# Side-chain swaps in a minibinder for LSm5

The target is the U6 snRNA-associated Sm-like protein LSm5 from Basidiomycota.

Target sequence: MAPPGEPTPAGAAAAAAALPTILPLELIDKCIGSSIWVIMKTDREFSGTLLGFDDYVNMVLEDVTEYETTPDGKKKKTKLGQTLLNGNNICMLIPGSEGPDDS

Starting binder sequence: PELLFQLREGNIRAFVFKLAKNRYRMFVEFQEGDRLYIIDKNVKLEGKVDFERIASKGLQLVKKHSGNQKELIKMVKREFGQ

Nothing here was measured; all structures and outcomes are computed predictions.

## 1. Gly81 to Glu

Is swapping binder Gly81 to Glu predicted to be affinity-enhancing, affinity-reducing or affinity-neutral?

Prediction: Affinity-neutral. Gly81, in the binder's second helix, only grazes target Lys41. Glutamate could in principle pair with that lysine, but it finds no lasting partner. The starting design remains the incumbent, the best so far and the basis for the next variant.

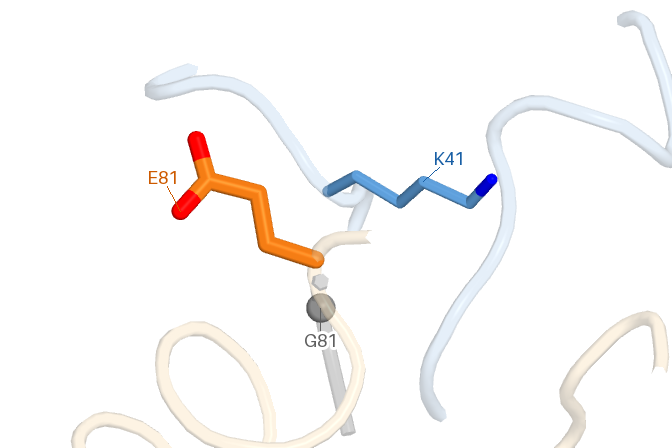
Binder Gly81 to Glu near target Lys41, with the old residue gray, the new one orange and the target blue. The close-ups each come from a single predicted structure, whose polar contacts are dashed; the text goes by what most predictions agree on, which may be fewer bonds.

## 2. Pro1 to His

If I change binder Pro1 to His, does modelled binding go down?

Prediction: No, it holds steady. Proline, in the binder's opening loop, rests against target Leu25 and Asp55. Histidine keeps only Asp55, suggesting that this position's contact with Leu25 matters little. Proline stays.

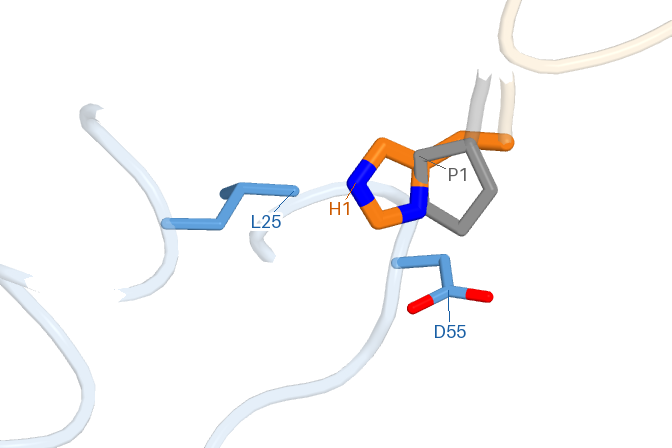
Binder Pro1 to His, with target Leu25 and Asp55.

## 3. Leu19 to Met

Would binder Leu19 to Met be expected to disrupt binding?

Prediction: No, it greatly enhances binding. In the binder's second strand, leucine lies against target Tyr56, whereas methionine reaches target Leu25 and Asp55. Its longer, unbranched side chain may fit this surface more easily.

The effects spread. Binder Phe17 picks up target Leu25, and binder Asp40 meets target Ile90 and Leu93. The second helix gives up some packing and the salt bridge from binder Lys77 to target Glu45, so the benefit may reflect a wider resettling. This variant becomes the incumbent.

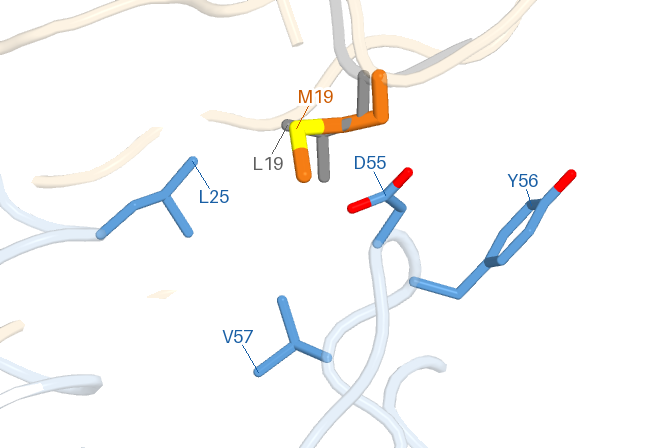
Binder Leu19 to Met, with target Leu25, Asp55, Tyr56 and Val57.

## 4. Glu29 to Leu

Does Glu29 to Leu make the modelled binder stickier to the target?

Prediction: No, about equally sticky. Glutamate in the binder's third strand already touches target Pro24 and Leu27. Leucine keeps both and adds target Leu19, but other contacts slip, including binder Phe17 with target Leu25. Gains and losses may cancel, and the swap is not kept.

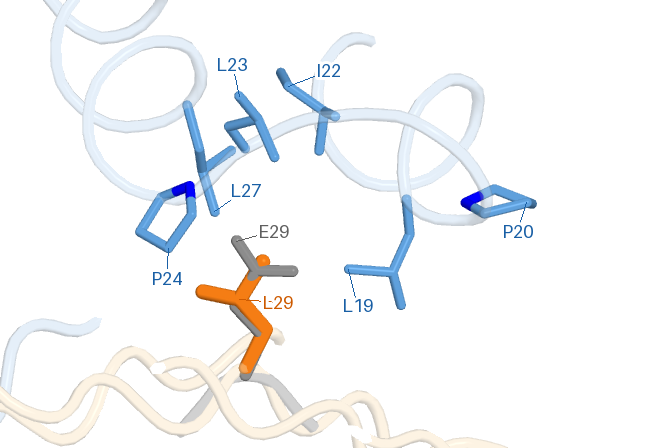
Binder Glu29 to Leu, with target Leu19, Pro24 and Leu27.

## 5. Asn42 to Ala

How would you categorise the computed effect of binder Asn42 to Ala: affinity-enhancing, affinity-reducing or affinity-neutral?

Prediction: Affinity-neutral. Asparagine in the binder's fourth strand hydrogen-bonds to target Asn88, which alanine hardly reaches. The bond seems dispensable, perhaps because water can satisfy the same polar groups. The incumbent is unchanged.

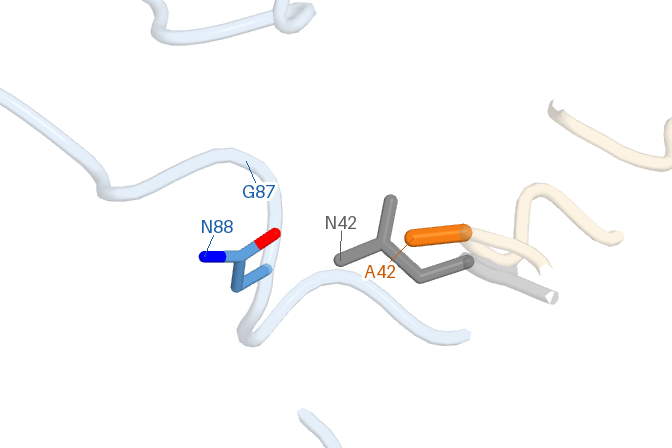
Binder Asn42 to Ala, with target Gly87 and Asn88.

## 6. Glu29 to Ile

So if I introduce Glu29 to Ile in the binder, does predicted binding drop?

Prediction: No, it stays about level. Isoleucine meets target Pro24 and Leu27 just as glutamate does. As with leucine, a nonpolar side chain offers no clear advantage, even beside these nonpolar partners. Glutamate remains.

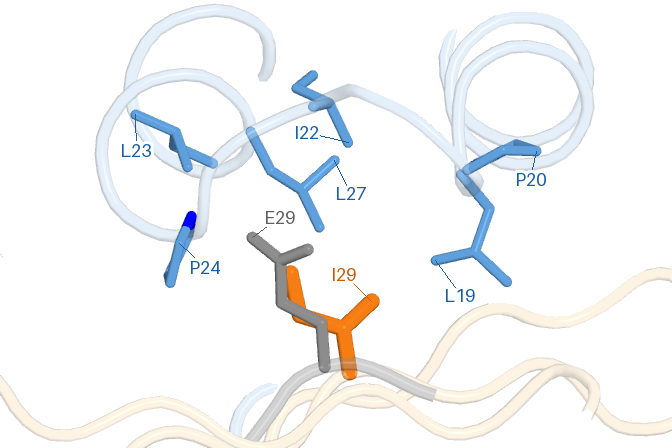
Binder Glu29 to Ile, with target residues including Pro20, Pro24 and Leu27.

## 7. Asp40 to Ile

Would binder Asp40 to Ile disrupt modelled binding to the target?

Prediction: No, it enhances binding. Aspartate in the binder's fourth strand sits against target Ile90 and Leu93, with a hydrogen bond between its backbone and that of target Cys91. Isoleucine preserves the bond and packs against Cys91 and Leu93. Burying a charge is costly, so this nonpolar patch probably suits isoleucine better, as does the strand conformation.

The binder also shifts on the target. Its Met19 moves from target Leu25 to Tyr56, its Arg25 gains a hydrogen bond to target Asn88, and its Phe27 meets target Val57. The new incumbent carries both Met19 and Ile40.

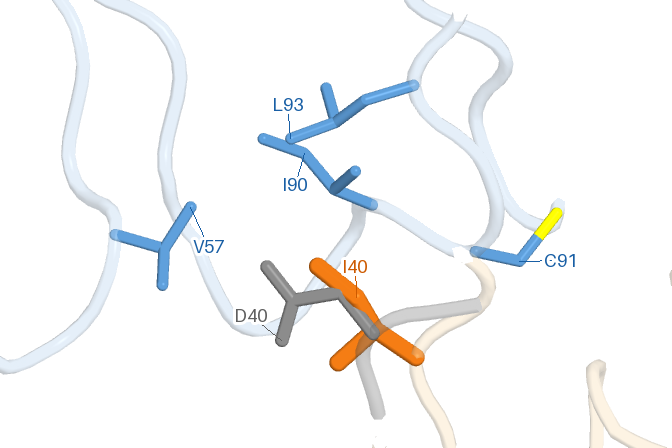
Binder Asp40 to Ile, with target Val57, Ile90, Cys91 and Leu93.

## 8. Glu29 to Ile alongside Ile40

With binder Ile40 in place, is Glu29 to Ile predicted to make the binder stickier?

Prediction: No, about as sticky as the incumbent. In the shifted pose, glutamate touches only target Leu27. Isoleucine recovers target Pro24, but extra nonpolar contact here again seems to count for little. The swap is set aside.

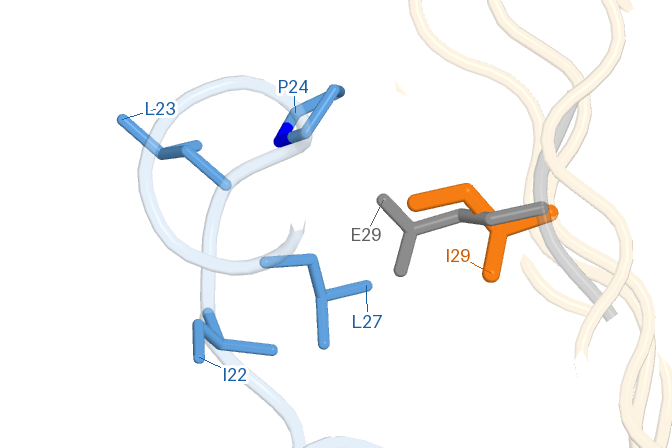
Binder Glu29 to Ile, with target Ile22, Leu23, Pro24 and Leu27.

## 9. Arg25 to Thr

Which predicted category fits binder Arg25 to Thr: affinity-enhancing, affinity-reducing or affinity-neutral?

Prediction: Affinity-reducing. From the binder's third strand, arginine hydrogen-bonds to the backbone of target Tyr56 and to target Asn88. Threonine, apparently too short to span the gap, holds on to neither. Binder Met19 also leaves target Tyr56, and binder Phe27 leaves target Val57, suggesting that arginine helps position its neighbours. Arginine is retained.

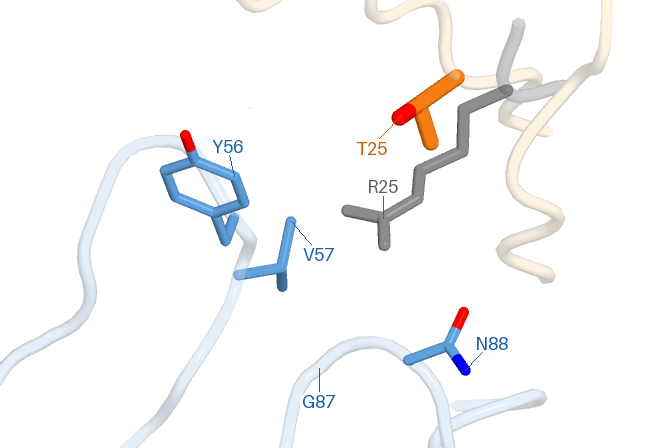
Binder Arg25 to Thr, with target Tyr56, Val57, Gly87 and Asn88.

## 10. Val16 to Ile

If I swap binder Val16 to Ile, does computed binding fall?

Prediction: No, it holds steady. Neither residue makes sustained contact with the target. Side chains alternate faces along a strand, so this one probably points away while binder Phe15 and Phe17 face the target. The incumbent stands.

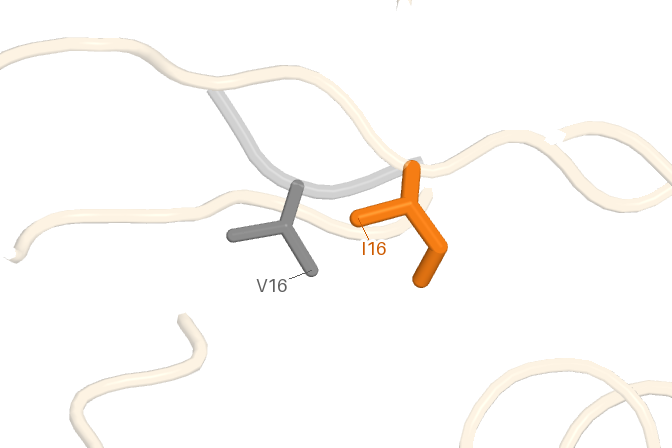
Binder Val16 to Ile, with no target residue near enough to draw.

## 11. Tyr37 to Glu

Is binder Tyr37 to Glu expected to disrupt binding?

Prediction: No, binding looks undisturbed. Tyrosine in the binder's fourth strand leans on target Ile94. Glutamate maintains that contact and adds target Met92, so the aromatic ring appears unnecessary. With no clear gain, tyrosine stays.

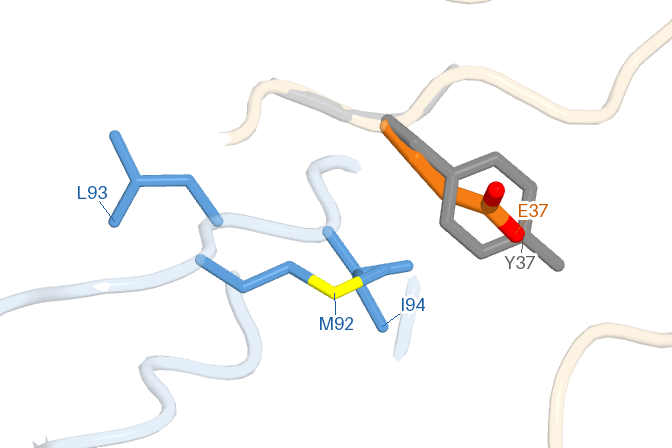
Binder Tyr37 to Glu, with target Met92, Leu93 and Ile94.

## 12. Ile39 to Arg

Does swapping binder Ile39 to Arg make for a stickier predicted interface?

Prediction: No, less sticky. Both side chains reach target Met92 from the fourth strand, but with arginine, neighbouring binder Ile40 loses its packing against target Cys91. A long, charged residue may sit poorly on methionine and unsettle the strand. New contacts from binder Phe80 to target Lys41 and Cys91 apparently fail to compensate, and isoleucine is kept.

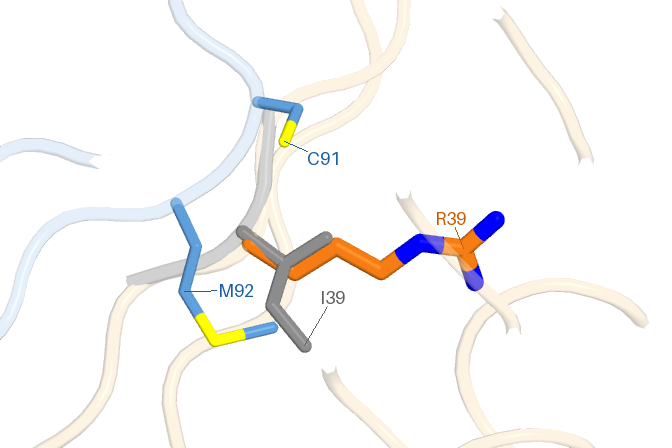
Binder Ile39 to Arg, with target Cys91 and Met92.

## 13. Gln69 to Glu

Is binder Gln69 to Glu modelled as affinity-enhancing, affinity-reducing or affinity-neutral?

Prediction: Affinity-neutral. Glutamine in the binder's second helix lies against target Trp37. Glutamate, similar in size but charged, only brushes target Trp37 and Ile94. Loosening this contact seems to cost little, and the incumbent carries on.

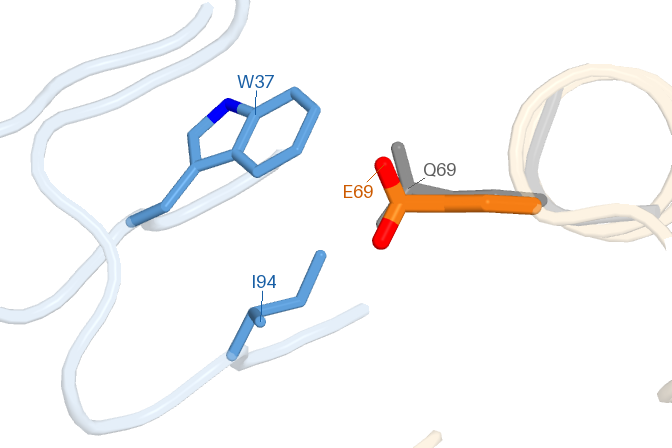
Binder Gln69 to Glu, with target Trp37 and Ile94.

## 14. Arg35 to Gln

So if I introduce Arg35 to Gln in the binder, does predicted binding go down?

Prediction: No, it stays much the same. Arginine in the fourth strand touches target Ile94 and Ser97 and forms a salt bridge with target Asp102. Glutamine loses the bridge and merely skims the other two. The bridge may be worth little because it involves the target's probably mobile tail. The swap is not carried forward.

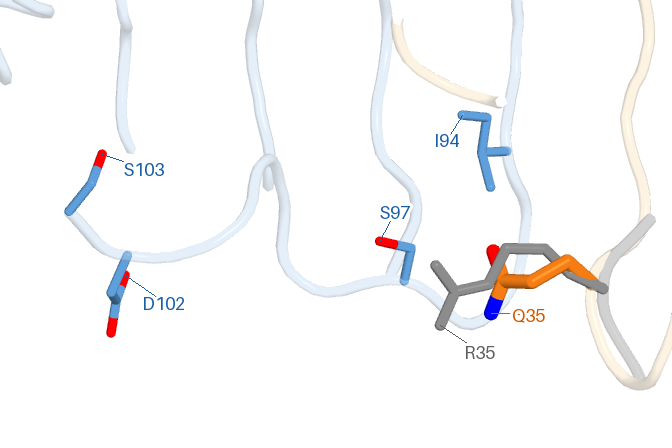
Binder Arg35 to Gln, with target Ile94, Ser97 and Asp102.

## 15. Gln31 to His

Would binder Gln31 to His disrupt computed binding?

Prediction: No, binding appears unaffected. Glutamine in the binder's third strand touches target Ala13, while histidine has no consistent partner. That small contact seems expendable. Glutamine stays in the incumbent.

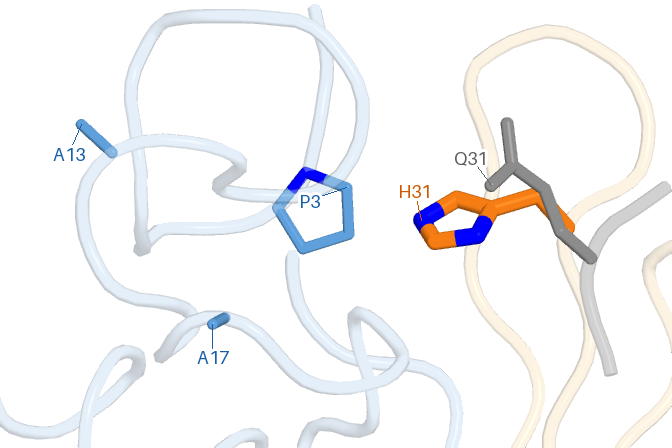
Binder Gln31 to His, with target Pro3, Ala13 and Ala17.

## 16. Gln69 to Tyr

Does Gln69 to Tyr make the modelled binder stickier to the target?

Prediction: No, less sticky. Tyrosine gives up glutamine's contact with target Trp37 and finds no replacement. Since glutamate largely loses that contact without penalty, the contacts alone do not explain the decline. The bulky ring may be harder to accommodate. Glutamine is retained.

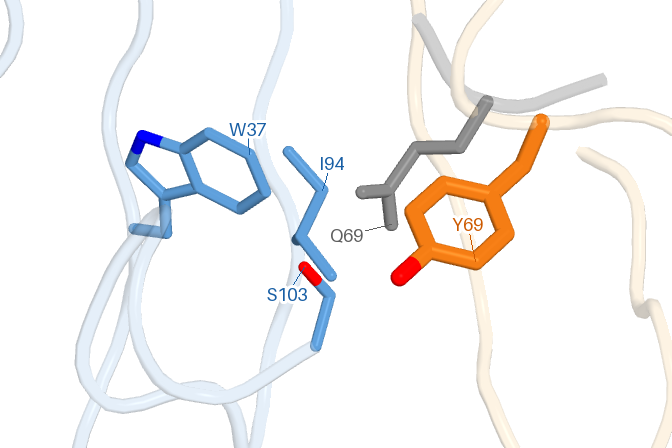
Binder Gln69 to Tyr, with target Trp37, Ile94 and Ser103.

## What the predictions favor

The best design overall is variant 7, which combines Leu19 to Met with Asp40 to Ile and is predicted to be far better than the start.

Final binder sequence: PELLFQLREGNIRAFVFKMAKNRYRMFVEFQEGDRLYIIIKNVKLEGKVDFERIASKGLQLVKKHSGNQKELIKMVKREFGQ

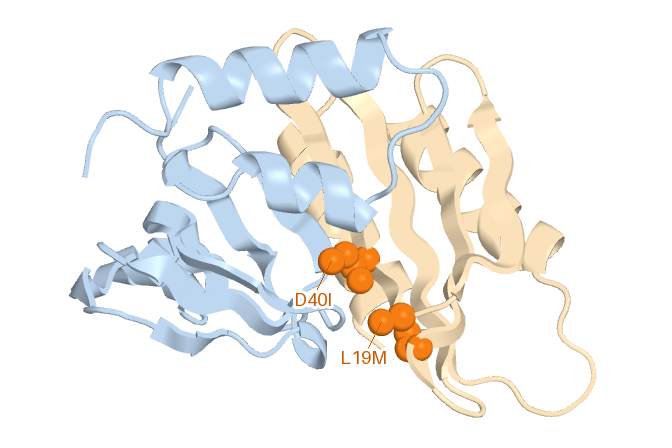
The whole final complex, with the target pale blue, the binder pale orange and the changed binder side chains, Met19 and Ile40, as orange spheres.

The predictions favor a binder that pairs a strand with the target's and surrounds it with nonpolar packing. Binder Ile38 and Ile40 form backbone hydrogen bonds with target Leu93 and Cys91, respectively. Binder positions 39 and 40 both do better with isoleucine than with the charged residue tried at each. Near target Tyr56, the preference is for flexible methionine at binder position 19 and a long hydrogen-bond donor, arginine, at 25.

Binder Phe15, Phe17 and Phe27 gather around target Pro24, while binder Leu72, Ile73 and Val76 cover target Met92, though no swap tests these positions. Added hydrophobicity at binder position 29 brings no clear predicted benefit, and the polar contacts at 35 and 42 can each be spared. In the binder, the predictions argue against charge at 39 or 40, a short side chain at 25 and a bulky ring at 69.